The target was a YdbS-like PH domain-containing protein from Paenibacillus.

Target sequence: MSNSEELVLWEGKPAGISDRLKEKAKLGILNNTTYKITTQRIIIESGLIGKNIEEVELLRVRDLSVKQSLKDKLIGVGSVTVFSDDISNSSVIFEDIQDAHKVKDIIRKAVREEKSAHNISYRENL

Starting nanobody, numbered sequentially along the chain: QVQLQESGGGLVQPGGSLRLSCAASGRISSSYGMSWFRQAPGKEREFVATAIGDSVYTFYADSVQGRFTVSRDNAKNTVYLQMNSLKPEDTAVYYCAISRRGGVGGEYDYWGQGTQVTVSS

In silico complex, binder last:
């Protein structure tokens, strides 16, 4: 019996210093933020008390981008934005993560594999 | 406790090929990440490649993309690294590592002793 369990492909936390990270650090949010990419979803868990969990199914991902400021580039971090089909919440951001271009490539591979496993046309972007 | 044994290293000319193997003692779940790292003299250890889920999910450092291929044989508890188009910059000790959490970027639970790869004319 092949139980194709959801596998973790990548995991990380915000690591850099940016203006947005400084604001969130004042509120204590970044101390508890984790990011995960699995074979089925993208997960952002945040918060000190009463954790927030944001999820995007890979099947709903439409596009990816990476942003790096000059300061971010010097310390090797960047932000990855994931765009999805969710009309009310069309994007999520992995902020200030190490090796952001590599993380984007991991998401792209995971999206392609998940869409392929569900017989979704590759021409639907990703 | 899992023990890892690398093999297949050696001396090769630029443009040549080598195939590294890493055999694990004990049972390795398909959900584990089996990875290759390398460390050149005087440099920090760096990620090379990983295979997860019967080699369906493979990821590579930019410096080796298109030249190296990672694969695994779960029946033999072995991960392989096929290295083609080798360059002097690939000279390093290559280490096998396993993460029970599966993914790139996490902690690695088990490490091998390493095998030397030297690319020199």
């Amino acid at each position: 019996m092949s139980n194709s369990e959801e596998l973790v492909l990548w995991e990380g936390k915000p690591a850099g210093i940016s203006d947005r990270l400084k604001e969130k650090a004042k509120l204590g949010i970044l101390n508890n933020t984790t990011y995960k990419i699995t074979t089925q979803r993208i997960i952002i868990e945040s918060g000190l008390i009463g954790k927030n969990i944001e999820e995007v199914e890979l099947l709903r991902v439409r596009d990816l981008s990476v942003k790096q400021s000059l300061k971010d580039k010097l310390i090797g971090v960047g932000s990855v934005t994931v765009f999805s089909d969710d009309i009310s919440n069309s994007s999520v951001i992995f902020e200030d993560i190490q090796d952001a271009h590599k993380v984007k490539d991991i998401i792209r591979k995971a999206v392609r594999e998940e869409k392929s496993a569900h017989n979704i046309s590759y021409r639907e972007n990703l | 406790q899992v023990q890892l044994q690398e093999s297949g290293g050696g001396l090769v000319q630029p443009g040549g090929s080598l195939r590294l193997s890493c055999a694990a003692s004990g049972r390795i779940s398909s959900s584990y990440g089996m990875s290759w790292f390398r460390q050149a003299p005087g440099k920090e250890r760096e990620f090379v490649a990983t295979a997860i889920g019967d080699s369906v999910y493979t990821f590579y450092a930019d410096s080796v993309q298109g030249r190296f291929t990672v694969s695994r044989d779960n029946a033999k508890n072995t991960v392989y690294l096929q290295m083609n188009s080798l360059k002097p910059e690939d000279t390093a000790v290559y280490y096998c590592a396993i993460s029970r959490r599966g993914g790139v970027g996490g902690e690695y639970d088990y490490w091998g002793q390493g095998t030397q790869v030297t690319v020199s004319s």

All structures and effects described here came from computational prediction, and none was confirmed by experiment.

The first variant, Gly33 to Ala in CDR1 with Gly106 to Ser in CDR3, scored above the starting design. Gly106 had only grazed the target's Glu11, whereas serine lay against it and formed a hydrogen bond. Position 33 made no consistent target contact in either form. The new bond plausibly explained the gain, although the substitutions were not tested separately. Both were carried forward.

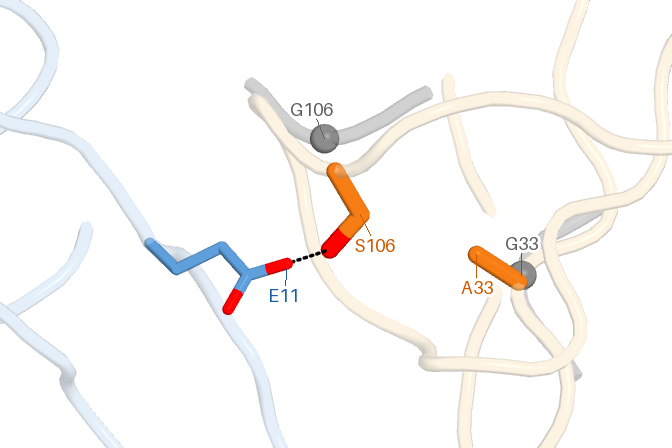
Gly106 to Ser and Gly33 to Ala are shown with target Glu11, with old side chains gray, new ones orange and target residues blue. The close-ups each come from a single predicted structure, whose polar contacts are dashed; the text counts only contacts that most of the models share.

Gly102 to Glu with Gly103 to Arg, both in CDR3, scored far below the best design so far. Gly102 had lightly touched the target's Val8, and Gly103 had shared a main-chain hydrogen bond with it. The variant could not be placed reliably on the target. Glycine permits close approach and unusual backbone angles, which long, charged side chains may have prevented.

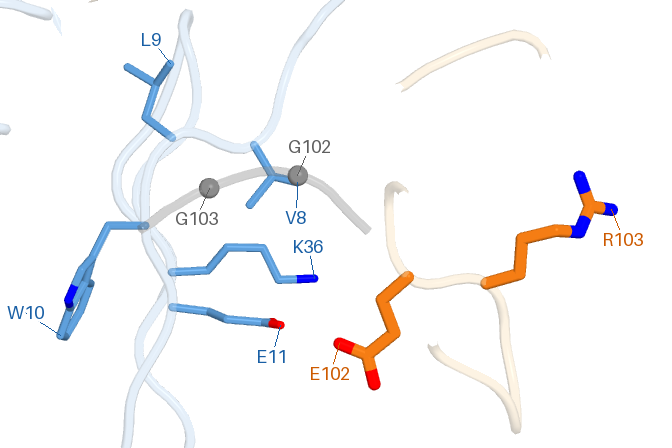
Gly103 to Arg and Gly102 to Glu are overlaid on the earlier pose, near target Val8, Leu9, Trp10, Glu11 and Lys36.

Tyr57 to Thr in CDR2 was predicted to be strongly deleterious. The tyrosine had rested against the target's Leu9, Thr39 and Glu113, spanning strand, loop and helix. With threonine, no dependable binding arrangement emerged, suggesting that a short side chain could not replace the ring's reach and surface.

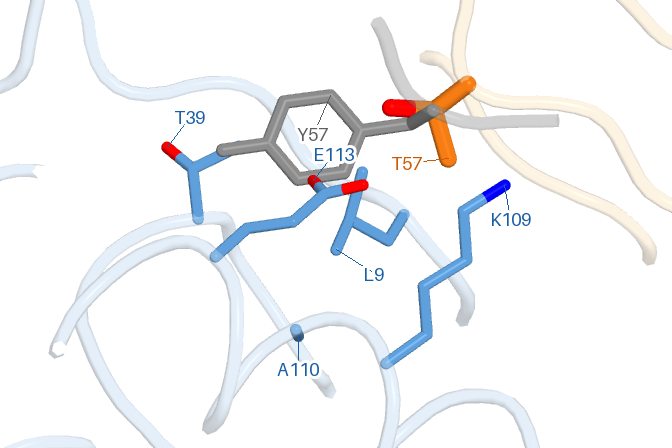
Tyr57 to Thr is shown with target Leu9, Thr39, Lys109, Ala110 and Glu113.

Combining Phe59 to Ser in CDR2 with Gly105 to Asp in CDR3 made binding much less likely, by the model, and left the complex poorly defined. Phe59 had covered the target's Leu9, Ile106 and Lys109, while Gly105 had brushed Trp10 and Glu11. Serine removed a hydrophobic ring, and aspartate could have brought negative charge near Glu11. Either might have been responsible.

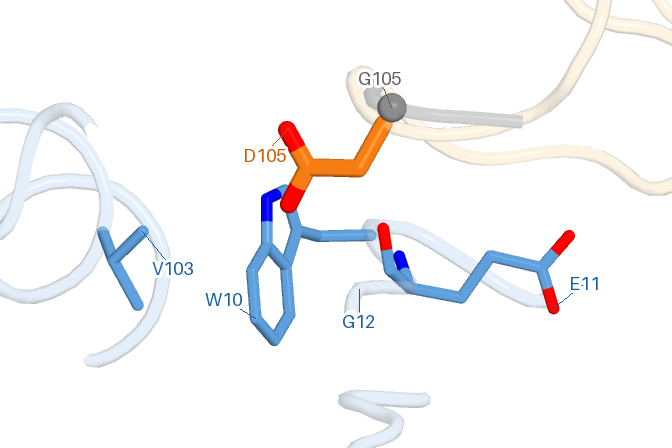
Gly105 to Asp is overlaid on the earlier pose, near target Trp10, Glu11, Gly12 and Val103.

Gly105 to Ser was predicted to be neutral. Serine kept only a faint contact with the target's Glu11. Elsewhere, the binder's Ser30 gained a hydrogen bond to target Glu5, and the Val56 backbone gained one to target Lys109, without net benefit. Serine was thus tolerated but was not retained.

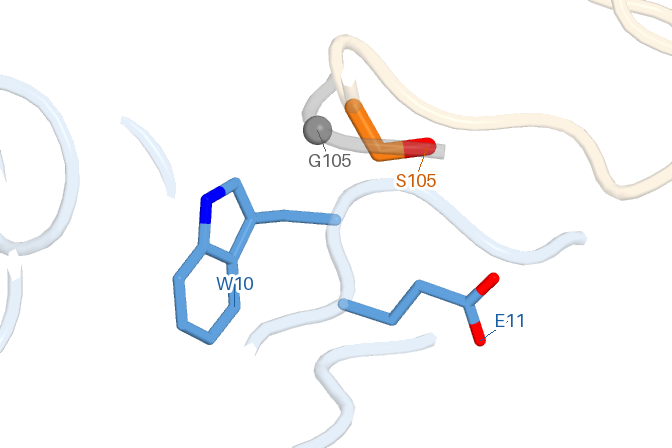
Gly105 to Ser is shown with target Trp10 and Glu11.

Val104 to Ile with Gly105 to Phe scored below the best design so far. The CDR3 residue Val104 had formed main-chain hydrogen bonds with Leu9 and Glu11 of the target strand, while its side chain nestled against Trp10 and Ile106. Isoleucine kept the Leu9 bond and Ile106 contact but lost the others, and Phe105 now met Trp10. The added bulk may have loosened the pairing between loop and strand.

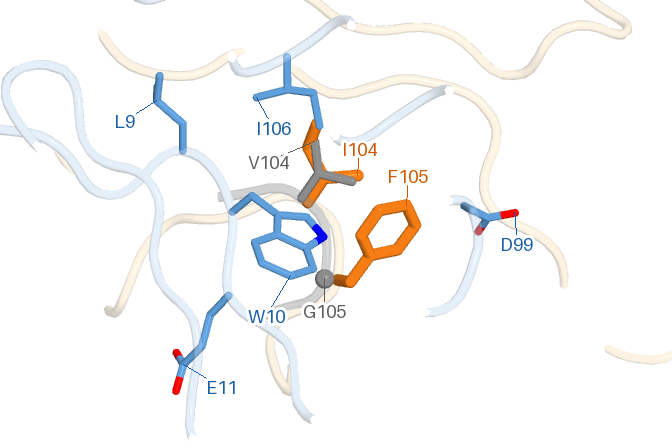
Val104 to Ile and Gly105 to Phe are shown with target Leu9, Trp10, Glu11, Asp99 and Ile106.

Ser31 to Lys in CDR1 was predicted to be beneficial. Serine had scarcely reached the target's Glu5 and Leu7, whereas lysine lay along both and formed a salt bridge with Glu5. Its long hydrocarbon stem and positive tip appeared to suit this greasy and acidic loop. The binder's Gln65 also gained a hydrogen bond to target Lys102, although the Arg101 salt bridge to target Glu11 and the Gly103 bond to target Val8 were lost. Lys31 was carried forward.

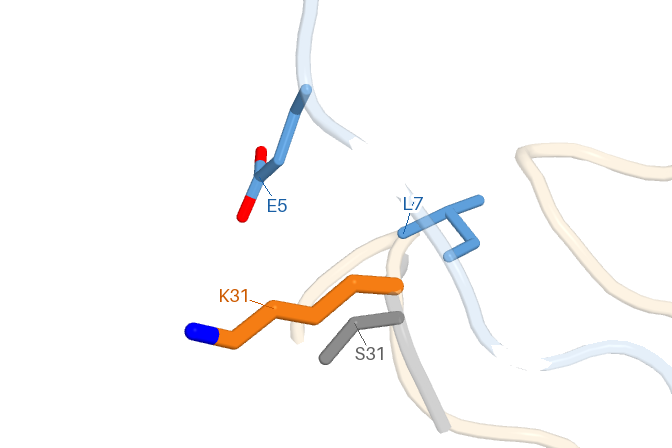
Ser31 to Lys is shown with target Glu5 and Leu7.

The CDR2 variant Ile52 to Met with Val56 to Ile scored far below the best design so far. Ile52 had contacted the target's Leu7 and Leu9, but methionine held only Leu9. Position 56 stayed against target Glu113. The binder's Gly103 regained its bond to Val8, while Gln65 lost its bond to Lys102 and Ser106 no longer lay against Glu11. These modest shifts did not clearly explain so large a decline.

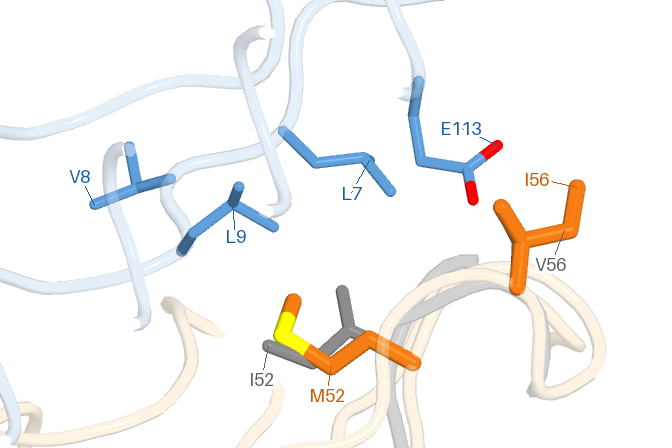
Ile52 to Met and Val56 to Ile are shown with target Leu7, Val8, Leu9 and Glu113.

Ile52 to Met with Thr58 to Ile, also in CDR2, was more likely to bind, by the model, than the best design so far. Here methionine contacted both Leu7 and Leu9 of the target, and position 58 had no consistent target contact before or after. Backbone hydrogen bonds formed from the binder's Val56 to target Lys109 and from Gly103 to target Val8, while Lys31 drew away from Glu5. The contrast with the preceding variant suggested that Ile56 had been harmful, that Ile58 helped indirectly, or both. Met52 and Ile58 were carried forward.

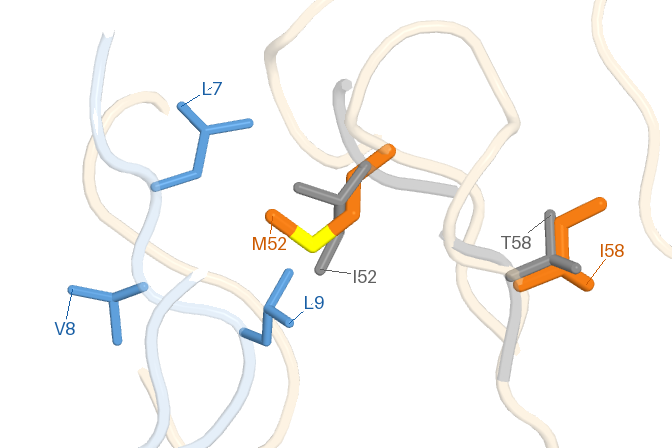
Ile52 to Met and Thr58 to Ile are shown with target Leu7, Val8 and Leu9.

Gly103 to Leu with Val104 to Thr was predicted to be strongly deleterious. The binder shifted, and Leu103 took over much of valine's role, bonding to the backbone of target Leu9 and contacting Trp10 and Ile106. Thr104 merely skimmed Trp10 and Glu11. The binder's Phe47 reached target Lys102 and Arg101 regained its salt bridge, but Met52 left Leu7 and the framework residue Asp62 lost its salt bridge to Lys102. The loop appeared to have slipped into a less favorable register along the strand.

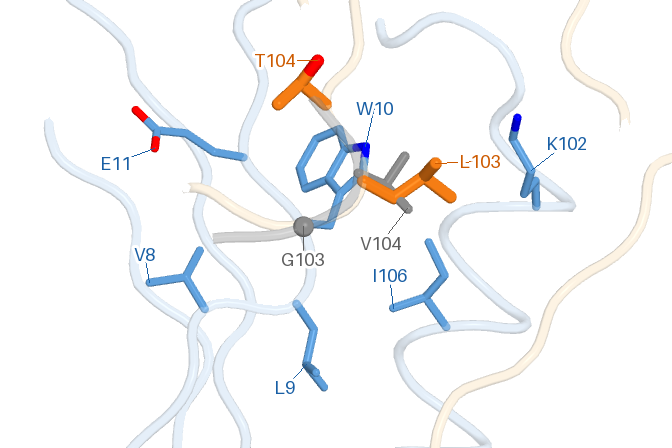
Gly103 to Leu and Val104 to Thr are shown with target Val8, Leu9, Trp10, Glu11, Lys102 and Ile106.

Gly102 to Leu with Gly103 to Thr scored far below the best design so far. Both glycines had lain beside the target's Val8, and without them no credible complex was obtained. Because these replacements were uncharged, crowding or lost flexibility offered a better common explanation than charge for the declines at this pair.

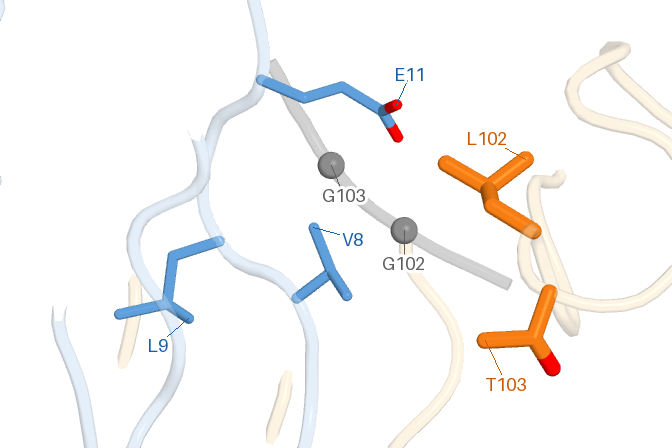
Gly102 to Leu and Gly103 to Thr are overlaid on the earlier pose, near target Val8, Leu9 and Glu11.

Tyr57 to Gly with Val104 to Leu made binding far less likely, by the model, and left the binder's position uncertain. Glycine removed the ring that had contacted the target's Leu9, Thr39, Lys109 and Glu113, while leucine altered the side chain beside Trp10 and Ile106. Given the threonine result, losing Tyr57 could have sufficed, so leucine's effect remained unresolved.

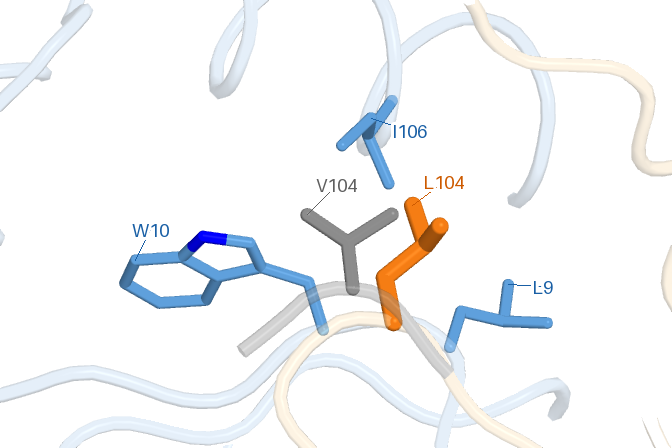
Val104 to Leu is overlaid on the earlier pose, near target Leu9, Trp10 and Ile106.

Ser106 to Thr scored about level with the best design so far. Threonine lost serine's hydrogen bond to the target's Glu11 and only grazed Val8 and Glu11. That bond therefore seemed dispensable in this design, which tempered the explanation offered for the first variant. Serine was kept.

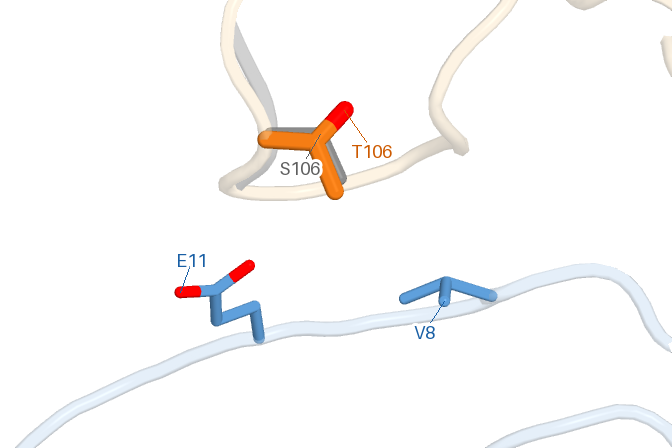
Ser106 to Thr is shown with target Val8 and Glu11.

Gly103 to Tyr with Val104 to Trp was predicted to be highly deleterious. The original residues had paired with the target backbone at Val8, Leu9 and Glu11, and the variant yielded no reliable placement. Adjacent aromatic rings were probably too bulky for such a close approach.

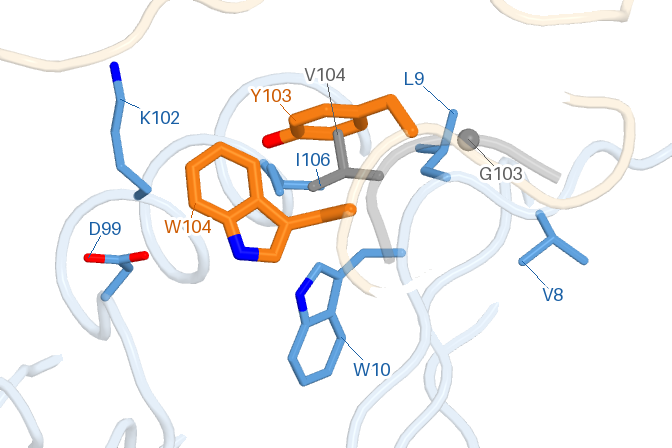
Val104 to Trp and Gly103 to Tyr are shown with target Val8, Leu9, Trp10, Asp99, Lys102 and Ile106.

Val56 to Thr with Gly103 to Tyr scored far below the best design so far, with no well-defined complex. Val56 had rested on the target's Glu113 and bonded through its backbone to Lys109, while Gly103 had bonded to Val8. Threonine resembles valine in shape, making the tyrosine the likelier cause, although added polarity at position 56 could have contributed.

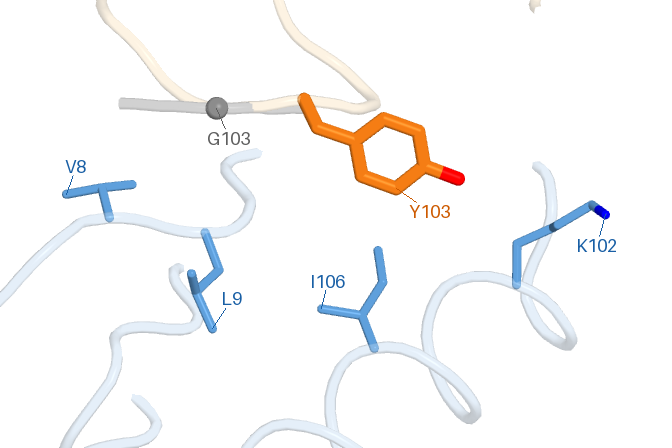
Gly103 to Tyr is shown with target Val8, Leu9, Lys102 and Ile106.

Gly102 to Glu with Val104 to Ile was much less likely to bind, by the model. The original contacts along the target's Val8 to Glu11 gave way to an uncertain arrangement. Ile104 had earlier been compatible with a defined, lower-scoring complex, which cast suspicion on Glu102 without isolating its effect.

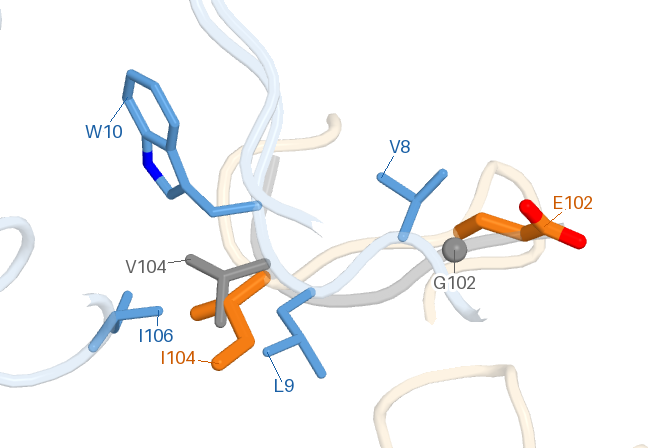
Val104 to Ile and Gly102 to Glu are shown with target Val8, Leu9, Trp10 and Ile106.

Asp54 to Glu in CDR2 with Gly105 to Ala was predicted to be strongly deleterious, and the binder could not be positioned with confidence. Asp54 had made no consistent target contact, and Gly105 had only brushed target Glu11. The contacts did not explain this result, particularly since serine had been tolerated at position 105.

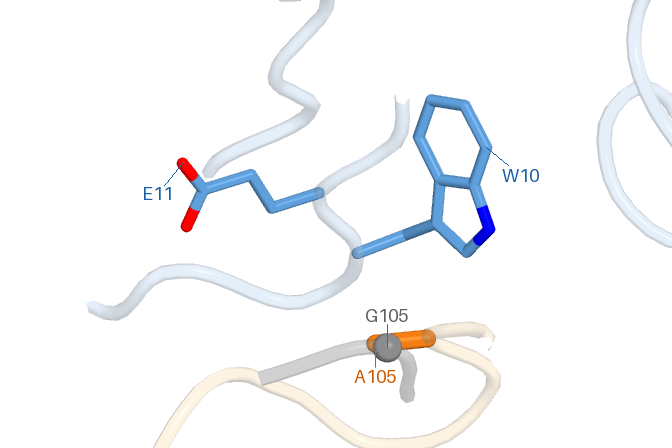
Gly105 to Ala is shown with target Trp10 and Glu11.

Val104 to Met scored far below the best design so far. Methionine preserved the main-chain bonds to the target's Leu9 and Glu11 and the contact with Ile106, but lost Trp10. The binder's Lys31 regained its salt bridge to Glu5, while Met52 left Leu7 and Gln65 lost its bond to Lys102. This single substitution suggested that backbone pairing was insufficient without valine's compact fit between Trp10 and Ile106.

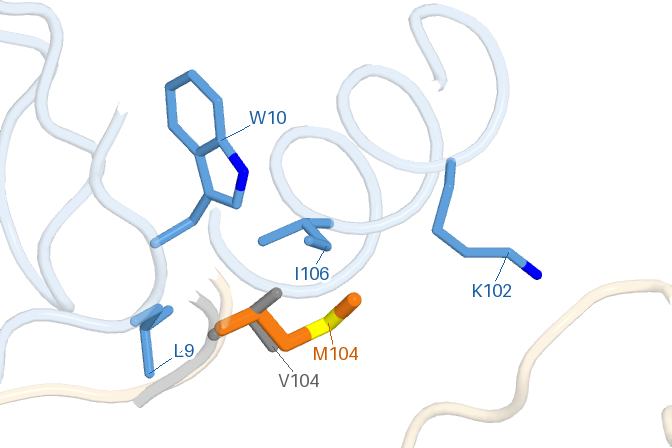
Val104 to Met is shown with target Leu9, Trp10, Lys102 and Ile106.

The best design overall combined Ser31 to Lys, Gly33 to Ala, Ile52 to Met, Thr58 to Ile and Gly106 to Ser. It scored far above the starting design, and its interface was predicted with confidence.

Final sequence: QVQLQESGGGLVQPGGSLRLSCAASGRISSKYAMSWFRQAPGKEREFVATAMGDSVYIFYADSVQGRFTVSRDNAKNTVYLQMNSLKPEDTAVYYCAISRRGGVGSEYDYWGQGTQVTVSS

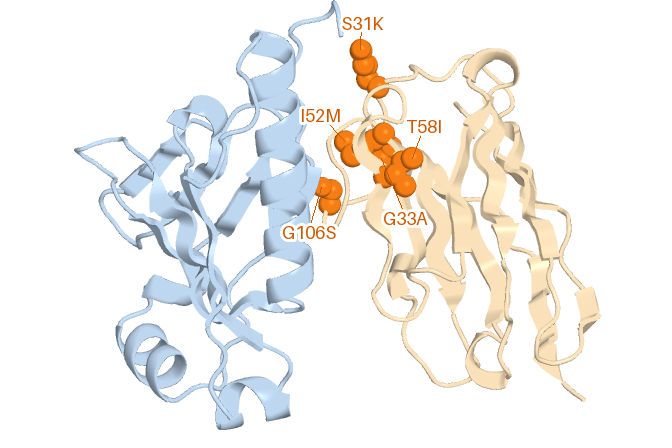
The final complex is shown with the target pale blue, the binder pale orange and side chains differing from the start as orange spheres.

Overall, the predictions favored a CDR3 that paired closely with the target backbone from Val8 to Glu11, with glycines at binder positions 102 and 103 and valine at 104 against target Trp10 and Ile106. In CDR2, they favored aromatic rings at 57 and 59 across target Leu9 and the neighboring helix, valine at 56, and a hydrophobic residue at 52 covering target Leu7 and Leu9. Single substitutions supported Tyr57 and Val104 directly, whereas evidence for the others came from paired changes.

At the periphery, the predictions favored lysine at binder position 31, which kept its contact with target Leu7 although its salt bridge to Glu5 did not persist. Serine or threonine suited position 106 near target Glu11, and the framework's Asp62 and Gln65 supplied polar partners for target Lys102. The changes to avoid, by the model, were shrinking the CDR2 aromatics, adding side chains at 102 or 103, and replacing Val104, even with another hydrophobic residue.